Design review: a nanobody against Fusobacterium HPr

This site asks a binder to satisfy two kinds of chemistry side by side. A helical patch exposes methionine, leucine and isoleucine side chains, while the neighbouring strands and loops present polar groups and charges that need partners once water is displaced. The target is the phosphocarrier protein HPr from Fusobacterium, and the binder is a 123-residue nanobody. All structures and effects described here come from computation, not from experiment.

Target sequence: MKSVKVHIKNKKGLHARPSSLFVQLVTKYDSDISVKSEDETVNGKSIMGLMLLAAEEGRELELIADGPDEDAMLKELVDLIEVKKFNEE

Starting nanobody: QVQLVETGGGLVQPGGSLRLSCTASGFTFSSYPMNWVRQAPGKGLEWLSGITGDGSKIYYVDSVKGRFTISRDNAKNTLYLQMNSLQPDDTAVYFCARDDFSPVYSKSGIDYWGQGTQVTVSS

Backbone model:
Amino acid sequence: MKSVKVHIKNKKGLHARPSSLFVQLVTKYDSDISVKSEDETVNGKSIMGLMLLAAEEGRELELIADGPDEDAMLKELVDLIEVKKFNEE
Amino acid sequence: QVQLVETGGGLVQPGGSLRLSCTASGFTFSSYPMNWVRQAPGKGLEWLSGITGDGSKIYYVDSVKGRFTISRDNAKNTLYLQMNSLQPDDTAVYFCARDDFSPVYSKSGIDYWGQGTQVTVSS
């Protein structure tokens, strides 16, 4: 089990398109993933869960992974979120 | 046992409309968010829309906003997708999907799928 903290970098935050990209990424891995924002934790493989966090630009998320490929999954998630900014402004 | 059965697909002309239905059984329908997902020929799965168990929050992917409307009738255990202004790019198998967004460790967020209903938009 590993966790990492990331910050939302894209202006629109965690709306439908970023949530879909997040789920497409984590679905490639065998590890479980939870996403924590403030007092709420949701299943990171659920688009509806991610949308309900309503995470806006600047929001800190804690990504909590547990599984055989957790390191690779988290590395790719950090890249998607903080480097690529969900491929949007 | 959980069952989701989609109906309402068919052949329509560009600009036409269809209404898909998904009848749910084997679980407390009102307790679960539900989704519509499609798969075009030779393509991966595309999430389209989702609705919370009580219907209070609704989400769409940008490509269908304004054209598609998700709704549910919890008294009838039925999920709906009204599709207007259909174009050839909307041709796909459309799936009804139950969402489990629980924070406990889970292998999938969408845990149950229907068999799908074919929508074909063609002249």
């Amino acid at each position: 089990m590993k966790s990492v903290k990331v910050h939302i970098k894209n202006k629109k935050g965690l709306h439908a398109r970023p949530s879909s990209l997040f789920v497409q990424l984590v679905t490639k891995y065998d590890s479980d993933i939870s996403v924590k924002s403030e007092d709420e934790t949701v299943n990171g493989k659920s688009i509806m869960g991610l949308m309900l966090l309503a995470a806006e630009e600047g929001r800190e998320l804690e990504l909590i992974a547990d599984g055989p490929d957790e390191d690779a999954m988290l590395k790719e998630l950090v890249d998607l979120i903080e480097v690529k900014k969900f491929n949007e402004e | 046992q959980v069952q989701l059965v989609e109906t309402g697909g068919g052949l329509v002309q560009p600009g036409g409309s269809l209404r898909l239905s998904c009848t749910a059984s084997g679980f407390t329908f009102s307790s679960y968010p539900m989704n519509w997902v499609r798969q075009a020929p030779g393509k991966g799965l595309e999430w389209l829309s989702g609705i919370t168990g009580d219907g209070s929050k609704i989400y769409y992917v940008d490509s269908v906003k304004g054209r598609f409307t998700i709704s549910r009738d919890n008294a009838k255990n039925t999920l709906y997708l009204q599709m207007n202004s259909l174009q050839p790019d909307d041709t796909a198998v459309y799936f009804c999907a139950r969402d489990d967004f629980s924070p406990v460790y889970s292998k999938s967020g969408i845990d149950y799928w229907g068999q799908g209903t074919q929508v074909t938009v063609s002249s």

Numbering runs sequentially along each chain and follows no antibody scheme. At the start, binder P33, W47, T52, Y59 and F101 cover the helical patch of target A16, I47, M48, G49, M51 and L52. Binder D99 hydrogen-bonds to target S46, and CDR3 continues across the strands. Each variant is made from, and compared with, the best design so far, called the reference.

The first variant pairs T52S with K57M, and predicted affinity falls far below the reference. Both positions are in CDR2, where T52 rests against target L52 and K57 grazes it. Serine lacks the methyl group of threonine, which may matter beside a leucine, but the variant has no reliable pose and the two effects cannot be separated.

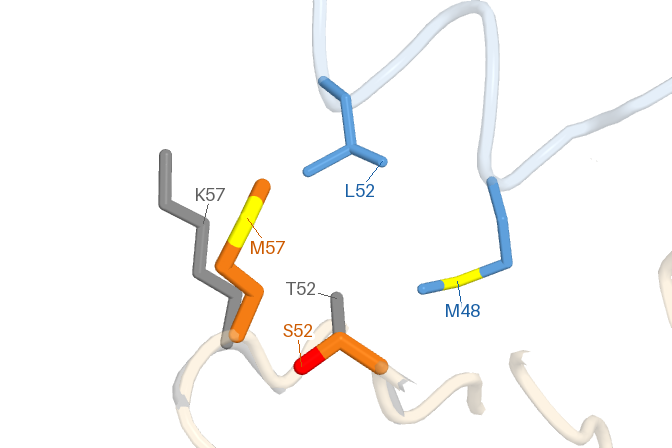
T52S and K57M overlaid on the reference pose near target M48 and L52, with old side chains gray, new ones orange and target residues blue. These views use one predicted model apiece and draw its polar contacts as dashes; only those that persist from model to model count as bonds in the text.

Carrying N35Q and Y59K, the binder is predicted to hold the target more loosely. N35 in CDR1 only brushes target M48, whereas Y59 in CDR2 lies across target M48, M51 and L52. No dependable pose emerges, but trading a broad ring for a charged chain plausibly suits this nonpolar surface poorly.

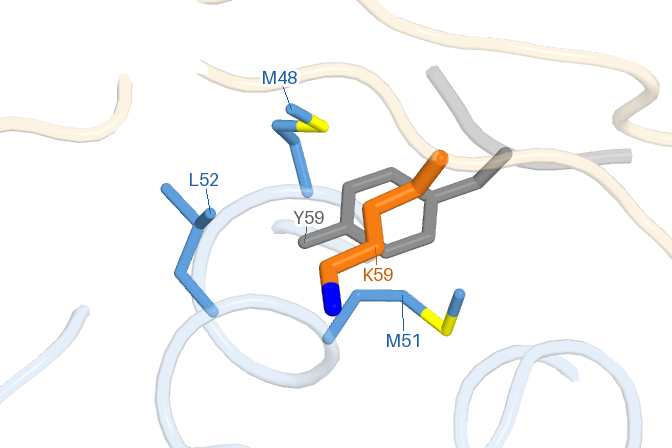
Y59K beside target M48, M51 and L52.

With P103D and S108K, predicted binding holds steady. The backbone hydrogen bond at CDR3 position 103 moves from target S34 to N43, and position 108 stays marginal. Binder V104 picks up target T41 and V42, and binder S106 bonds to target N43, while binder D100 and G109 lose their backbone bonds. Gains and losses appear to cancel, and neither mutation is kept.

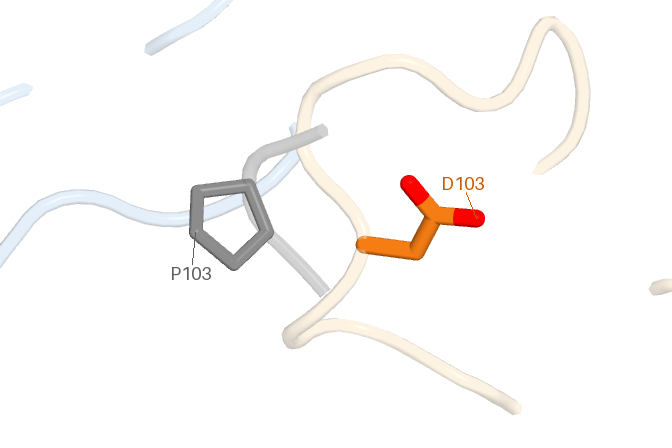
P103D, with the reference binder overlaid on the new pose and no target residue near enough to draw.

The Y105R and I110K variant is predicted to bind worse. In the reference CDR3, Y105 leans on target M1 and D32, and I110 just reaches target K45. Losing the ring or bringing a positive charge near that lysine could each be costly, though the modelled complex is too uncertain to say.

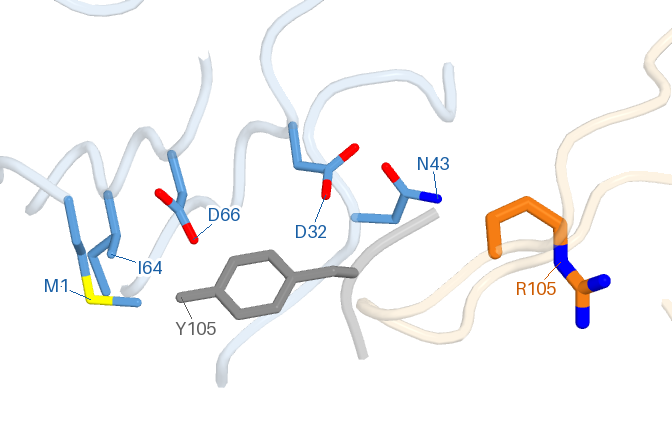
Y105R overlaid on the reference pose near target M1, D32, N43, I64 and D66.

For I51W with S108Q, computed affinity declines sharply. Binder I51 in CDR2 hardly reaches target M48, and binder S108 only skims target N43 and K45. These slight contacts do not explain so large a loss, and the variant cannot be placed reliably.

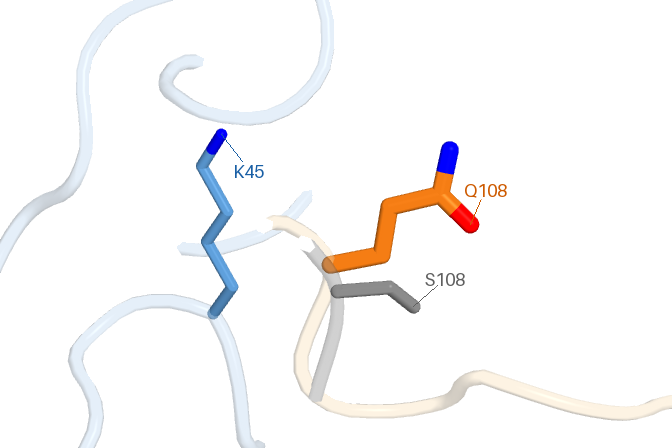
S108Q beside target K45.

Given I51L and F101G, the binder is expected to attach more loosely. The change at 51 is conservative, while glycine removes the CDR3 ring that covers target G49 and L52. Lost nonpolar contact and a floppier loop are reasonable suspects, with no trustworthy pose to confirm either.

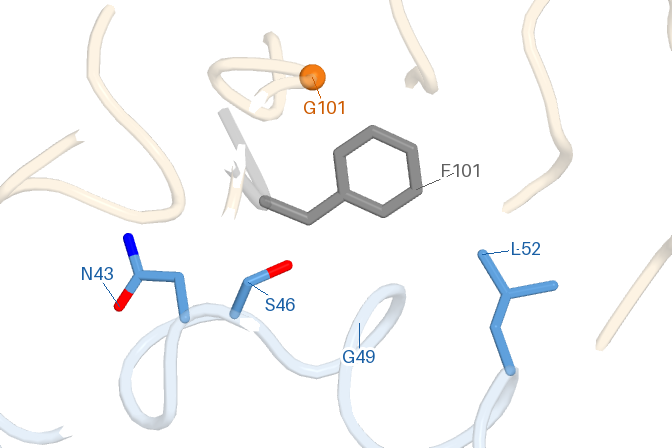
F101G overlaid on the reference pose near target N43, S46, G49 and L52.

With T52Y and G109D, predicted binding weakens greatly. In the reference, T52 meets target L52, and G109 in CDR3 forms a main-chain hydrogen bond with target K45. Both small residues become larger, so crowding at either place may be why the variant finds no settled pose.

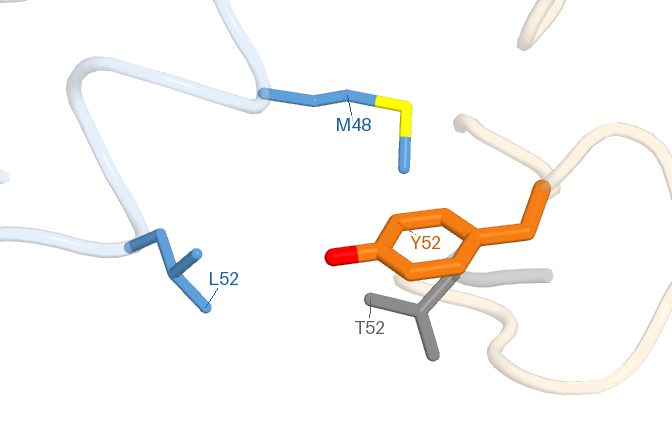
T52Y beside target M48 and L52.

The P33K and Y59L variant binds far worse in the model. P33 in CDR1 and Y59 both press on target M48 in the reference. The new contacts are uncertain, but adding a charge at one position and shortening the other probably spoils the nonpolar cover around that methionine.

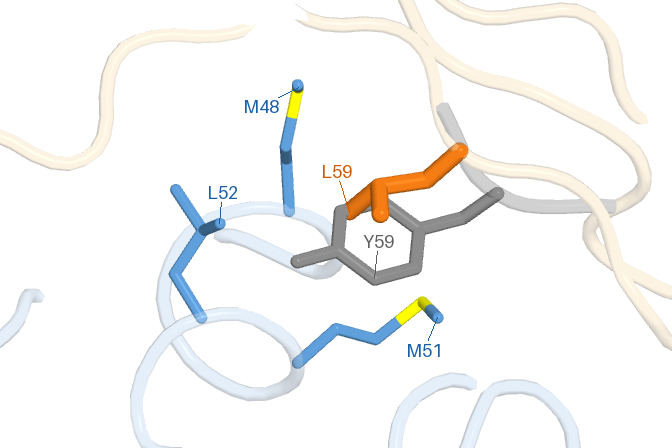
Y59L beside target M48, M51 and L52.

For K107V with G109P, predicted affinity drops below the reference. K107 in CDR3 has only glancing contact with target D32 and K45, while G109 bonds to the backbone of the latter. Proline has no amide hydrogen and restricts the main chain, so it may distort the loop, although no firm pose shows this.

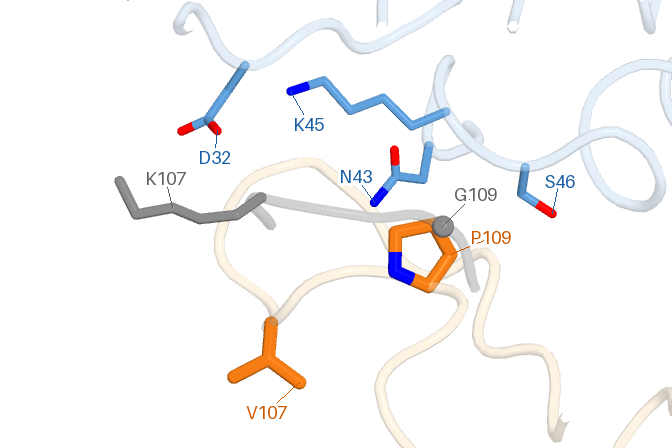
G109P and K107V near target D32, N43, K45 and S46.

With Y59N and S106T in place, the binder is predicted to grip far more loosely. S106 in CDR3 sits at the fringe of target D32, N43 and K45. The variant's pose is unresolved, but Y59N seems the likelier cause, since a short polar amide can hardly cover the methionines and leucine that the ring spans.

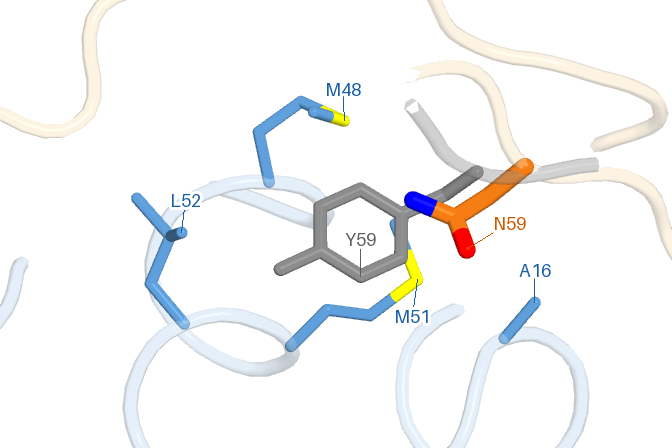
Y59N near target A16, M48, M51 and L52.

With D100N and Y105K, predicted binding improves. In CDR3, N100 keeps the backbone hydrogen bond to target N43, and K105 stays against target D32 while giving up M1. Binder K107 also gains a hydrogen bond to the backbone of target D30. Both mutations make the loop more positive, which may suit these acidic neighbours, but neither can be credited alone. This variant becomes the reference.

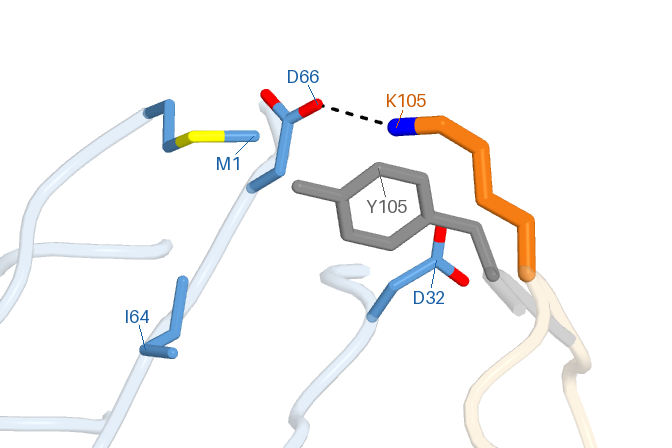
Y105K near target M1, D32, I64 and D66.

The Y59L and D99K variant is predicted to bind far worse than the new reference. D99 in CDR3 hydrogen-bonds to target S46 and lies against M48, and a lysine side chain cannot accept a hydrogen bond as aspartate does. The Y59 ring is lost again too, and without a credible pose the blame cannot be divided.

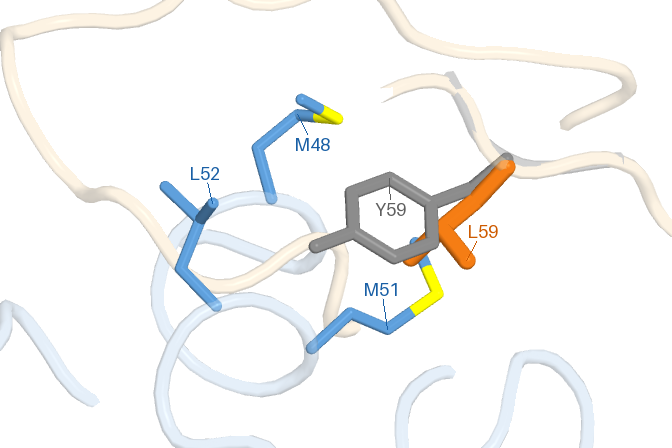
Y59L overlaid on the reference pose near target M48, M51 and L52.

For N35Y with G109H, computed affinity declines steeply. Binder N35 lies at the edge of target I47 and M48, and binder G109 still pairs with the backbone of target K45. There may be too little room for a ring at either position, though the variant's placement is uncertain.

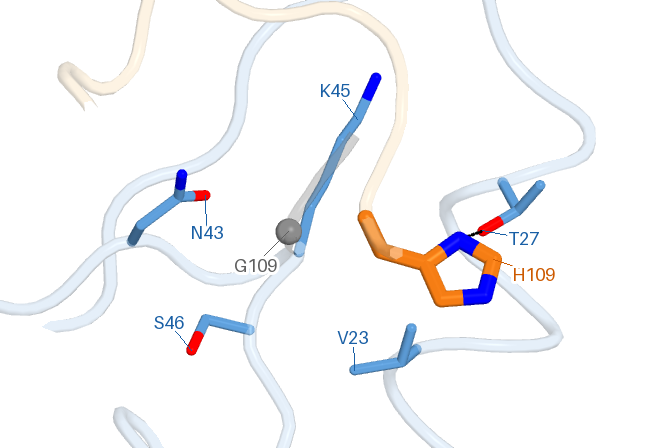
G109H near target V23, T27, N43, K45 and S46.

Carrying D99V and K107I, the binder is expected to hold much more loosely. The reference side chains hydrogen-bond to target S46 and the backbone of target D30, respectively. Valine and isoleucine side chains can make neither bond, which offers a likely explanation, but no clear pose emerges.

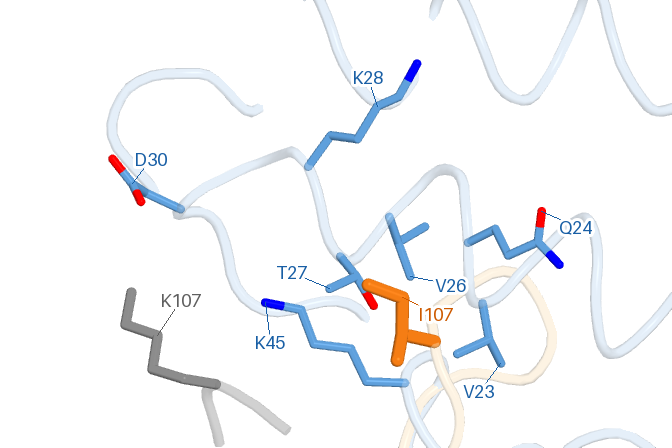
K107I overlaid on the reference pose near target V23, Q24, V26, T27, K28, D30 and K45.

With K105Y and K107S, modelled binding weakens. The two lysines engage target D32 and D30, whereas neither the restored tyrosine nor the serine keeps a consistent contact. This fits the idea that the acidic edge favors a long, positive side chain somewhere in this stretch of CDR3.

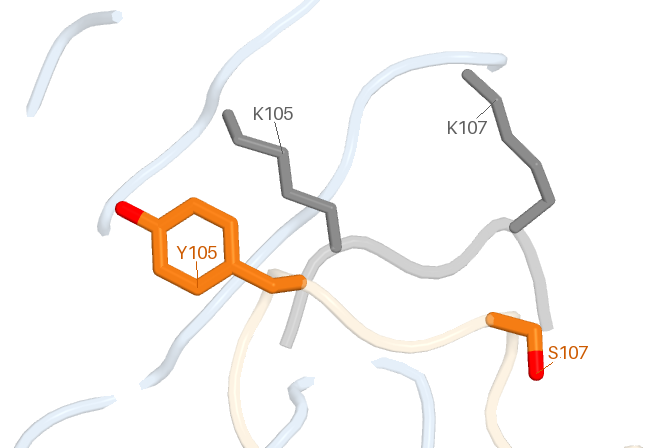
K107S and K105Y, with the reference binder overlaid on the new pose and no target residue near enough to draw.

Given F101L and S102K, the binder is predicted to hold the target more tightly. In the current reference, the main contact of F101 is a backbone-to-backbone hydrogen bond with target N43. L101 keeps that bond and also settles against target M48 and L52, while position 102 only grazes target N43 before and after. Leucine may fit the patch better, although the added charge could also contribute. Both mutations enter the reference.

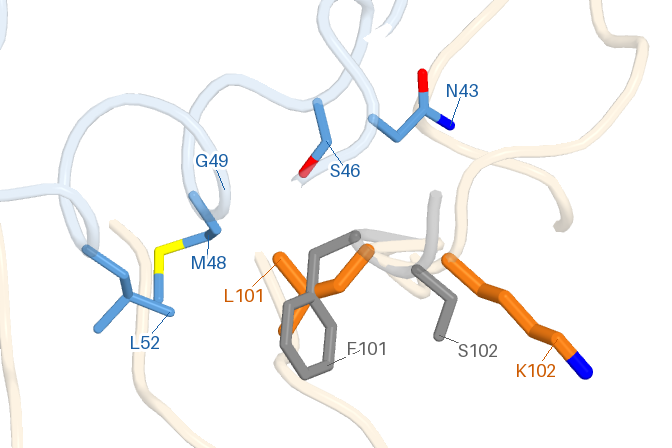
F101L and S102K near target N43, S46, M48, G49 and L52.

For K105N with S106A, predicted affinity improves on the reference. N105 lets go of target D32, and A106 loses the backbone hydrogen bonds that serine makes with target D32 and K45. Binder K107 now forms a salt bridge with target D32, and binder S108 gains a backbone bond to target N43, while binder G109 loses its bond to target K45. The benefit seems indirect, arising as the loop resettles, and both mutations are kept.

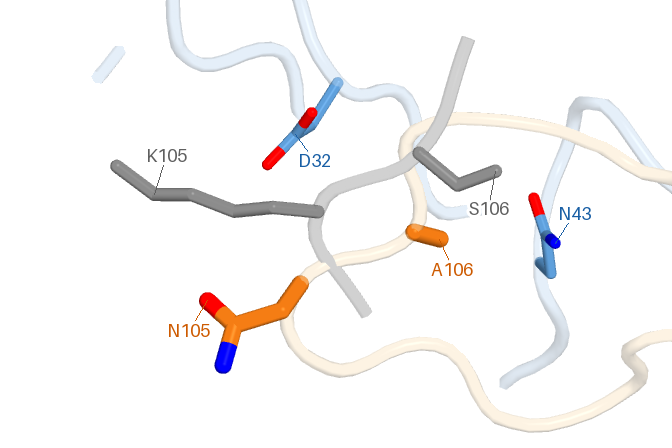
S106A and K105N near target D32 and N43, with the reference binder overlaid on the new pose.

This last variant is the best overall. It differs from the start by D100N, F101L, S102K, Y105N and S106A, all in CDR3, and is predicted to bind far better, with a confidently modelled interface.

Final nanobody: QVQLVETGGGLVQPGGSLRLSCTASGFTFSSYPMNWVRQAPGKGLEWLSGITGDGSKIYYVDSVKGRFTISRDNAKNTLYLQMNSLQPDDTAVYFCARDNLKPVNAKSGIDYWGQGTQVTVSS

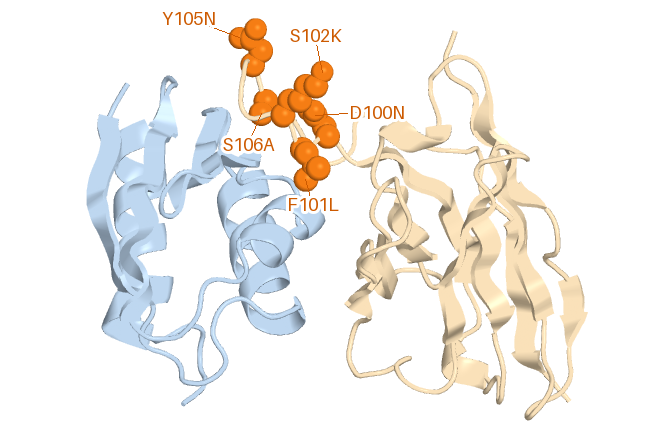
The final complex, with the target pale blue, the binder pale orange and the side chains that differ from the start as orange spheres.

The predictions favor a binder that covers the target's helical patch with largely nonpolar surface. On the binder, that means the Y59 ring across target M48, M51 and L52, compact residues at P33 and T52, a leucine at 101, and the framework W47, which is never varied. Every variant that replaces P33, T52 or Y59 fares worse. Because mutations always come in pairs, these preferences for single positions remain inferences.

On the polar side, the predictions favor binder D99 as a hydrogen-bond acceptor for target S46, binder K107 as a positive partner for target D32, and backbone bonds from binder positions 100, 101 and 108 to target N43. Binder positions 105 and 106 need no firm contact of their own. Glycine is preferred at binder 109, probably for its size or flexibility, since its hydrogen bond can be lost without a net penalty. The changes to avoid are new charges against the methionine patch, bulky rings at binder 35, 51, 52 or 109, and removal of the positive charge facing the target's acidic edge.